# Side-chain variants of a minibinder against a Streptomyces GntR-type protein

The surface covered by the binder consisted of the target's short β-strands, the loops around them and the end of an adjoining helix. It offered nonpolar side chains and exposed backbone groups, with charged residues nearby. The target was an HTH gntR-type domain-containing protein from Streptomyces, and the sequence used may represent only one domain of it. The binder was a 67-residue minibinder with three helices.

Target sequence: MTELPRYEYVKLADAIEADIASGKLPQGAALPGERAMTDLYRVSIGTVRRAVVELRKRGLVATLPAKGTYVIGMPGGTDDSPGESEPEA

Starting binder sequence: MEHEEFYETILRAVQAAGPRRLRNHRRGLRDVEATMGESGLLSPREMASFREVVRRLEAEIDRRLAQ

This is the structural model for those sequences.
């Protein structure tokens, strides 16, 4: 995997996280479908899929198979991050 | 279990979260539950199973917040 594809999916995940933080993507809302996201963000389907995996790892979204991917978390702006204070929570 | 991927994704996030993120997750679970209930995407049986998953995750959040 080249450095550019990894950078692209990280940038997409960051953009979606920012939309969650601002309320543009409200809590409980479904993300756009994968094809809609490729059109909206001008990226490949592979990049979209990797970005969604990244958002799941960040605890921001969760997937219901055949139903969609839903916003279930808020970016942790203030700090109570377990990784910064404690190795594991 | 039904809705297993959803459950495991959130459980993993909850187990790694500090108190503020835990409260955010609890709020988010309530909002997703409301969305799914209003959407009609789940049959009554599927919705009952989904609510049970939400209750289990909320219980775990509450246990961790009580620490």
């Amino acid at each position: 995997m080249t450095e550019l594809p990894r950078y692209e999916y990280v940038k997409l995940a960051d953009a979606i996280e920012a939309d969650i933080a601002s309320g543009k993507l409200p809590q409980g809302a479904a993300l756009p479908g994968e094809r809609a996201m490729t059109d909206l963000y001008r990226v490949s389907i592979g990049t979209v899929r990797r970005a969604v995996v990244e958002l799941r790892k960040r605890g921001l979204v969760a997937t219901l198979p055949a139903k969609g991917t839903y916003v279930i978390g808020m970016p942790g702006g203030t700090d109570d991050s377990p990784g910064e204070s404690e190795p594991e929570a | 279990m039904e809705h297993e991927e959803f459950y495991e994704t959130i459980l993993r996030a909850v187990q790694a979260a500090g108190p503020r993120r835990l409260r955010n997750h609890r709020r988010g679970l309530r909002d997703v539950e409301a969305t799914m209930g209003e959407s009609g995407l789940l049959s009554p049986r599927e919705m009952a199973s989904f609510r049970e998953v939400v209750r289990r995750l909320e219980a775990e959040i509450d246990r961790r917040l009580a620490q």

All structures and outcomes were computed rather than measured, with effects on binding inferred from the interfaces of modelled complexes.

In the starting model, the binder's Phe6, Thr9 and Ile10, in helix 1, gathered around target Ala62. Val32 and Met36, in binder helix 2, lay against target Tyr70, while the binder's Phe50 reached target Leu64 from helix 3. Each round introduced one or two mutations into the best design so far and was compared with that design. Mutated positions always refer to the binder.

## Round 1: F50V

F50V was predicted to impair binding severely. Phe50 in helix 3 had rested against target Leu64, a side chain also contacted by the binder's His3, Phe6 and Met36. The variant could not be placed reliably on the target, so its contacts were unknown. Valine is much shorter than phenylalanine and less favorable in a helix, and it may have left this nonpolar cluster incomplete. The starting design was retained.

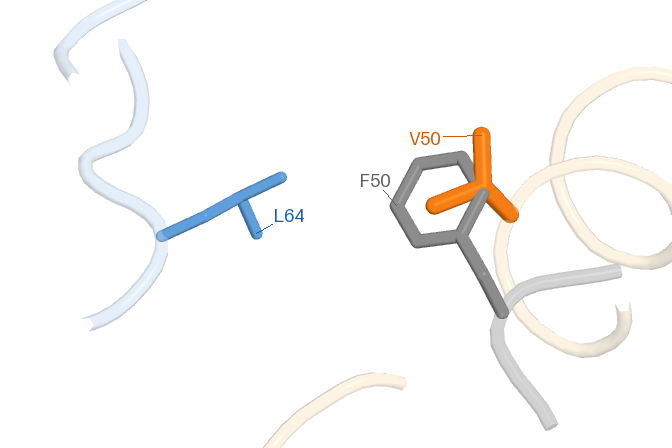
F50V is shown beside target Leu64, with the old side chain in gray, the new one in orange and the target in blue, as in all close-ups. Dashes in these pictures mark polar contacts in a single prediction; the discussion ignores those that don't recur across predictions.

## Round 2: D31I + F50I

The pair D31I + F50I impaired predicted binding and was not kept. Asp31 in helix 2 had touched target Gln27, and Phe50 had touched target Leu64, but the variant gave no dependable complex. Isoleucine, like valine, may have lacked the reach of the ring at position 50. The effects of the two mutations could not be separated, however.

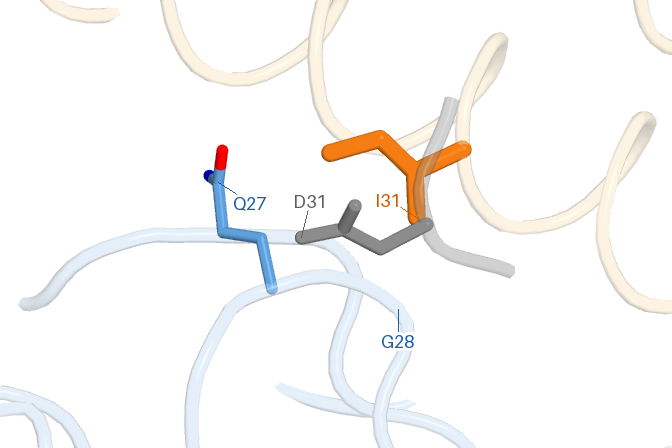
The D31I site is shown with target Gln27 and Gly28.

## Round 3: V32I

A large loss of predicted binding followed V32I, and valine stayed. Val32 in helix 2 had sat against target Gly28, Tyr70 and Ile72, whereas the position of the mutant binder was uncertain. Isoleucine preserves valine's branching and nonpolar character and adds just one methylene group. The result therefore suggested a site with very little spare room.

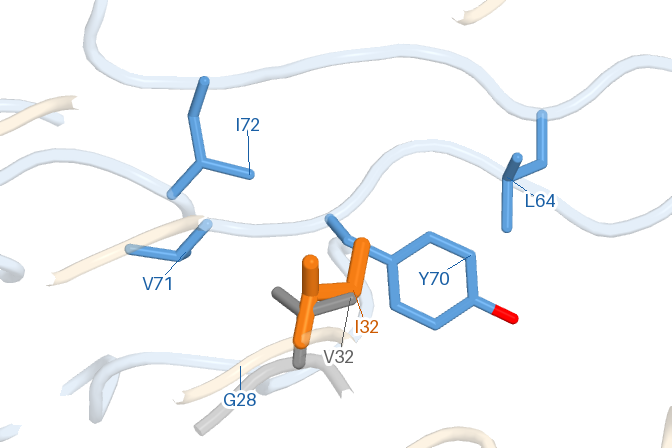
V32I is shown among target Gly28, Leu64, Tyr70, Val71 and Ile72.

## Round 4: F6N + A17M

Together, F6N + A17M were predicted to impair binding. Phe6 in helix 1 had spanned target Ala62, Leu64 and Ile72, while Ala17, in a binder loop, had no consistent contact with the target. No trustworthy arrangement emerged for the variant. Replacing a broad aromatic ring with a small polar amide was the likelier cause, although neither mutation was tested alone. Both were dropped.

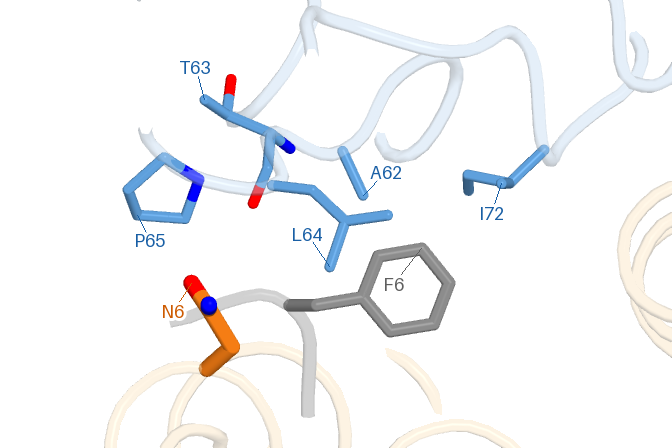
F6N, laid onto the earlier design's pose, is shown with target Ala62, Thr63, Leu64, Pro65 and Ile72.

## Round 5: F50W

With F50W, predicted binding was strongly impaired. The complex was too uncertain to show whether tryptophan preserved the contact with target Leu64. Its larger indole may have crowded the surrounding side chains. Since the variants with smaller residues had also fared worse, position 50 appeared to depend on the size and shape of phenylalanine, which was retained.

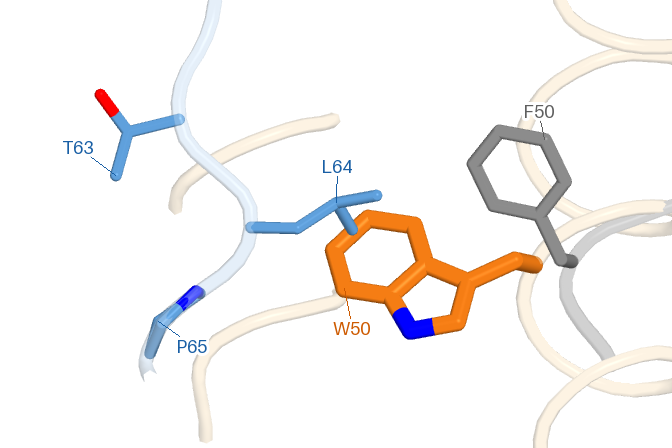
F50W is superimposed on the earlier design's pose, beside target Thr63, Leu64 and Pro65.

## Round 6: E5R

The charge reversal E5R was predicted to impair binding and was set aside. Glu5 in helix 1 had only grazed target Arg56, Thr63 and Pro65, and the mutant yielded no reliable contacts. Such light packing did not explain the loss. Repulsion between the new arginine and target Arg56 was one possibility.

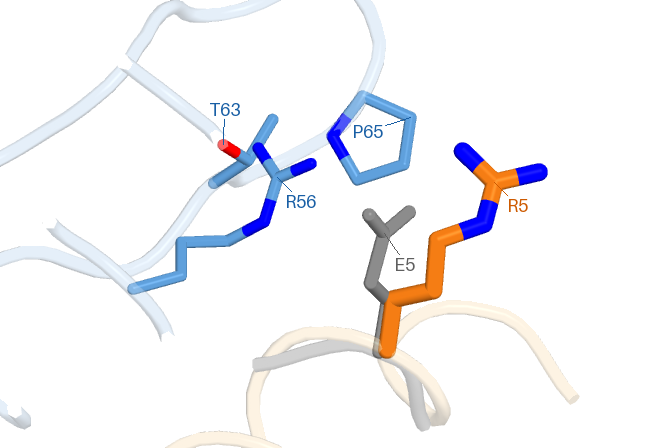
E5R is shown with target Arg56, Thr63 and Pro65.

## Round 7: M36L

M36L was predicted to improve binding greatly, and this variant became the best design so far. Both methionine and leucine at this helix 2 position lay against target Leu64 and Tyr70, so the gain did not come from a new partner for the side chain. Leucine is branched, has fewer rotatable bonds and is well suited to a helix. It plausibly filled the same site more snugly and lost less freedom on binding.

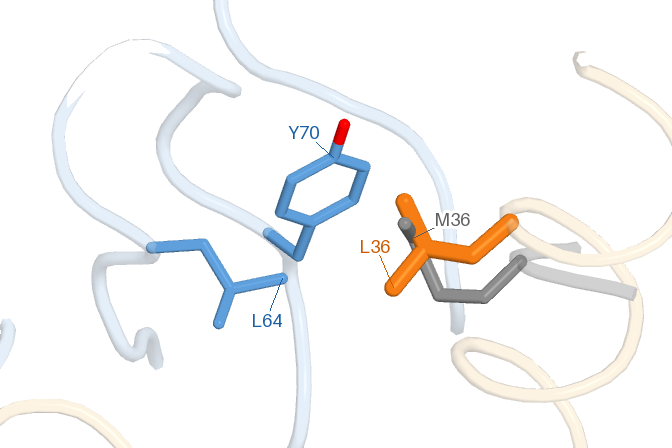
M36L is shown next to target Leu64 and Tyr70.

## Round 8: E46K

Added to the M36L design, E46K sharply impaired predicted binding. In that design, Glu46 in helix 3 formed a salt bridge with target Lys67. The mutant had no well-defined placement, but lysine would be expected to remove the attraction and bring two positive charges together. Glu46 was kept.

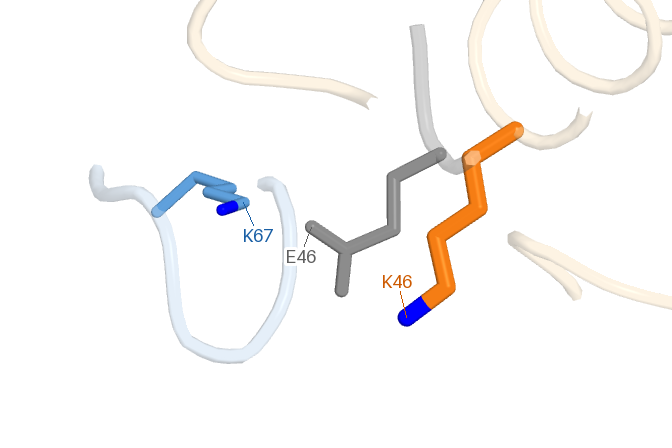
E46K is shown with target Lys67.

## Round 9: I10M + H25N

Binding was predicted to be impaired by I10M + H25N, and neither mutation was carried forward. Met10 in helix 1 kept isoleucine's contacts with target Ala62 and Ile72. His25 in helix 2 had touched target Gly59 and hydrogen-bonded to the backbone of target Ile72, whereas Asn25 hydrogen-bonded to the backbone of both.

Elsewhere, the binder's Val32 gained contact with target Ile72, but its His3, Phe6 and Thr9 lost contact with target Leu64, Ile72 and Ala62, respectively. Looser packing along the start of the binder may have outweighed the added hydrogen bond, though it could not be assigned to either mutation.

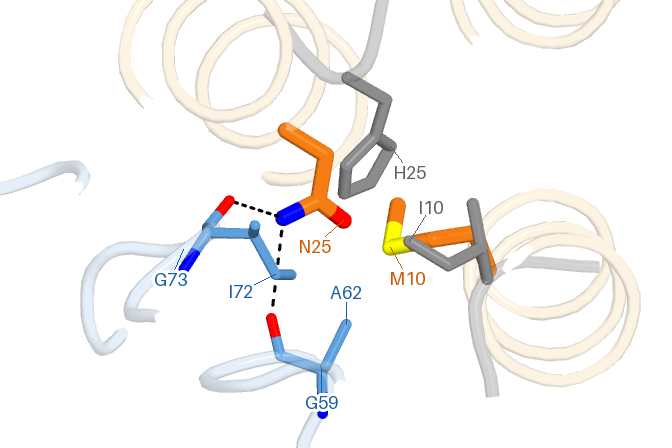
I10M + H25N is shown with target Gly59, Ala62, Ile72 and Gly73.

## Round 10: E46I

E46I was predicted to impair binding markedly and was discarded. Isoleucine could not reproduce the salt bridge from Glu46 to target Lys67, and the variant's binding mode was unresolved. A neutral and a positive replacement had now both caused large losses, which suggested that the negative charge itself was useful here.

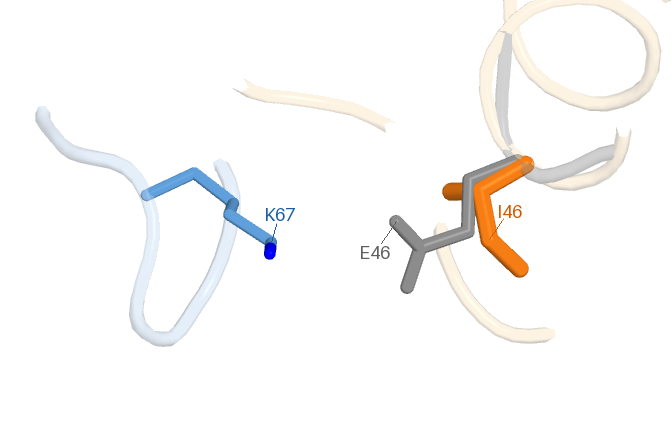
E46I, placed on the earlier design's pose, is shown beside target Lys67.

## Round 11: R20L + R21Y

The double mutation R20L + R21Y greatly impaired predicted binding. At the start of helix 2, Arg20 had hydrogen-bonded to the backbone of target Gly76, and Arg21 had lain against target Gly77. Leu20 only brushed target Gly76, Gly77 and Asp80. Tyr21 instead hydrogen-bonded to the backbone of target Arg58 and touched target Gly59, while the binder's His25 lost its bond to the backbone of target Ile72.

Long, positive side chains may have better suited the target's glycine-rich, acidic loop, although the share of each mutation was unknown. Both arginines remained.

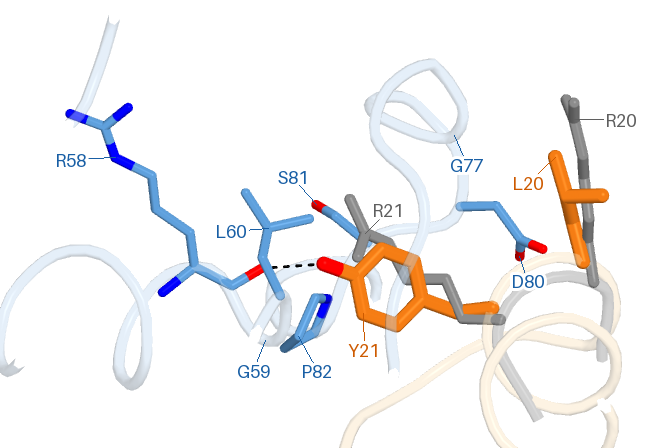
R20L + R21Y is shown with target Arg58, Gly59, Leu60, Gly77, Asp80, Ser81 and Pro82.

## Round 12: L36S

Predicted binding was heavily impaired by L36S, so leucine was retained. Leu36 had covered target Leu64 and Tyr70, and no convincing complex was obtained with serine. A small hydroxyl-bearing side chain probably left this nonpolar patch poorly covered. The order of leucine, then methionine, then serine was consistent with a need for hydrophobic bulk of a particular shape.

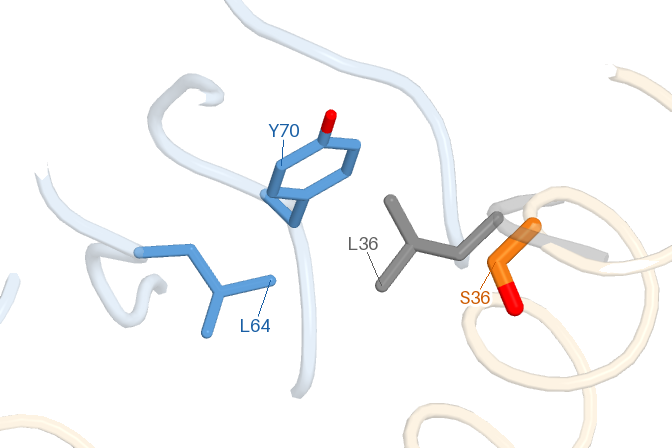
L36S is overlaid on the earlier design's pose, with target Leu64 and Tyr70.

## Round 13: L42V

L42V was predicted to impair binding and was not adopted. Leu42, in the loop between helices 2 and 3, had leaned on target Lys67, and valine did the same. However, the binder's Leu36 lost contact with target Tyr70. The shorter, β-branched residue may have altered the loop enough to disturb packing at the neighboring end of helix 2.

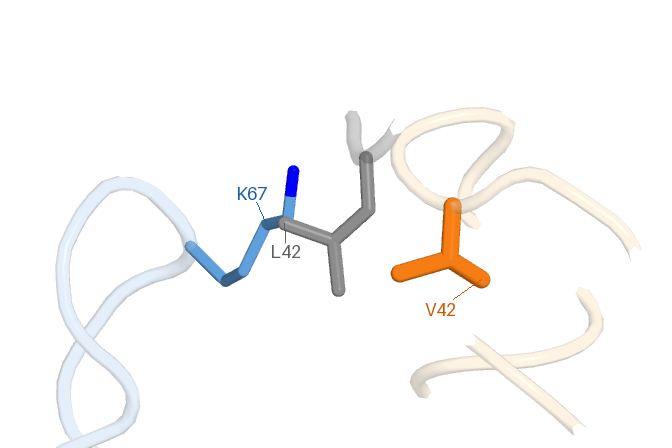
L42V is shown alongside target Lys67.

## Round 14: N24I

N24I left predicted binding essentially unchanged. Asn24 in helix 2 had touched target Met74, and isoleucine touched both that residue and target Gly73. The extra contact brought no evident benefit, suggesting that this position accepted either a polar or a nonpolar side chain. The M36L design remained the best design so far.

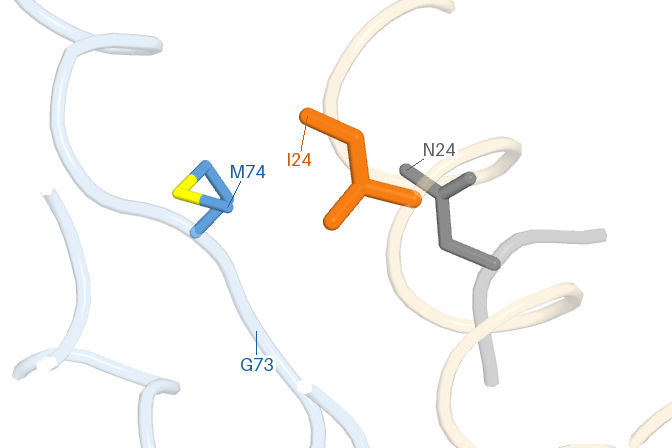
N24I is shown with target Gly73 and Met74.

## Round 15: V32W

V32W was predicted to impair binding severely and was rejected. In the best design so far, Val32 nestled against target Gly28 and Tyr70, but with tryptophan the binder could not be positioned with confidence. Together with V32I, this pointed to a close approach of helix 2 to the target that larger side chains obstructed.

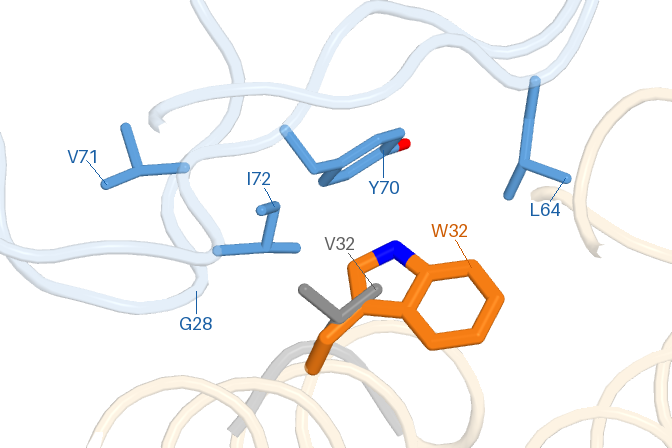
V32W, laid onto the earlier design's pose, is shown with target Gly28, Leu64, Tyr70, Val71 and Ile72.

## Round 16: D31A + E58V

The combination D31A + E58V was predicted to improve binding, and both mutations joined M36L in the best design so far. Ala31 kept the contact that aspartate had made with target Gln27. Position 58, in helix 3, had no persistent target contact before or after.

Nearby, the backbone of the binder's Asn24 gained a hydrogen bond to target Gln27, and the binder's Val32 gained contact with target Ile72. The hydrogen bond from the binder's His25 moved from the backbone of target Ile72 to that of target Gly59. A small, helix-favoring alanine may have let helix 2 settle more comfortably, but an indirect contribution from Val58 could not be excluded.

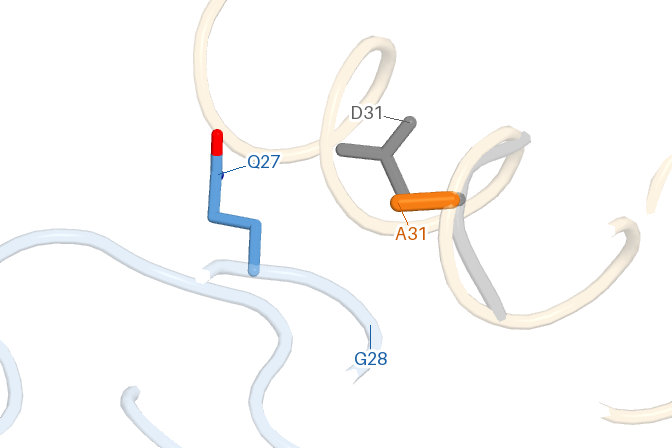
The D31A site is shown with target Gln27 and Gly28.

## Round 17: H25Y

H25Y made no appreciable difference to predicted binding, and histidine was kept. Both side chains hydrogen-bonded to the backbone of target Gly59 and rested on target Ile72. Tyrosine also reached target Gly73, while the binder's Thr9 lost contact with target Arg56. The two polar aromatic residues appeared to serve much the same role.

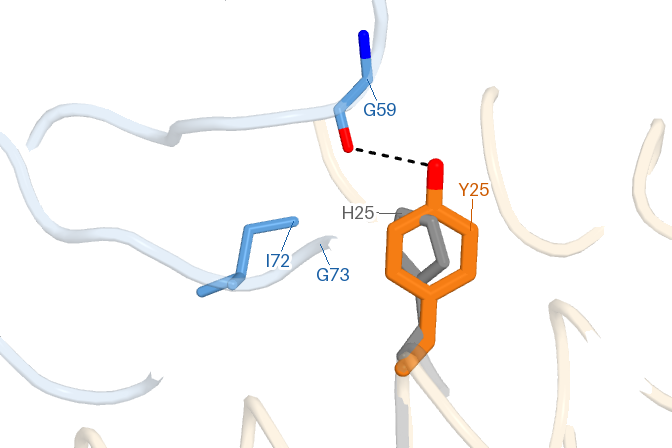
H25Y is shown with target Gly59, Ile72 and Gly73.

## Round 18: I10A

I10A improved predicted binding and was carried forward. Ile10 had pressed against target Ala62 and Ile72, whereas alanine only skimmed the latter. The binder's Leu29 now met target Ile72. The binder's His25 regained its hydrogen bond to that residue's backbone, giving up its packing there and its bond to target Gly59. The bond between the binder's Asn24 and target Gln27 was also lost.

These exchanges did not clearly explain the gain. Less bulk at position 10 may have allowed the helices to fit better around target Ile72, a reading compatible with the poorer result of the variant containing Met10.

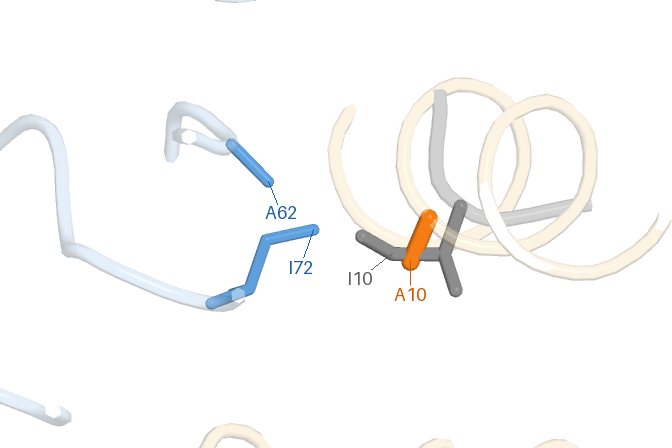
I10A is shown beside target Ala62 and Ile72.

## The resulting design

The best design overall carried I10A + D31A + M36L + E58V. It was predicted to bind far better than the starting design, and its interface was modelled with confidence.

Final binder sequence: MEHEEFYETALRAVQAAGPRRLRNHRRGLRAVEATLGESGLLSPREMASFREVVRRLVAEIDRRLAQ

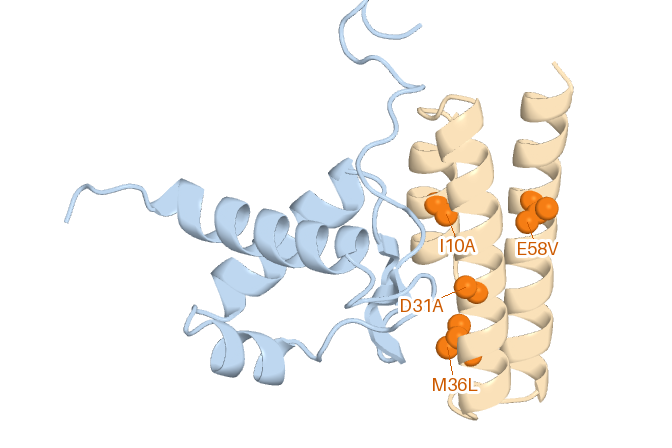
The whole final complex is shown with the target in pale blue, the binder in pale orange and the side chains that differ from the start as orange spheres.

## What the target wants from a binder

The predictions favored closely fitted nonpolar side chains over target Ala62, Leu64, Tyr70 and Ile72. On the binder, this meant leucine at position 36, phenylalanine at 50 and a residue no larger than valine at 32. Phenylalanine at 6 also spanned this patch, although it was replaced only in a double mutant. Alanine was favored at 10, and at 31 when accompanied by Val58.

Around this center, the favored designs had glutamate at binder position 46 and leucine at 42, near target Lys67, although the salt bridge was not a steady feature of every model. They also kept the binder's Arg20 and Arg21 beside the target's acidic loop, and hydrogen bonds from its His25 and Thr35 to the target backbone. Isoleucine at binder position 24 and tyrosine at 25 were tolerated without benefit.

The predictions argued against enlarging the binder's Val32, resizing its Phe50, placing small polar residues on the nonpolar patch, reversing the charge of its Glu5, removing that of its Glu46, or replacing its Arg20 and Arg21 together with uncharged residues. Overall, they favored side chains that matched the available space and local charge over those that simply added bulk or contacts.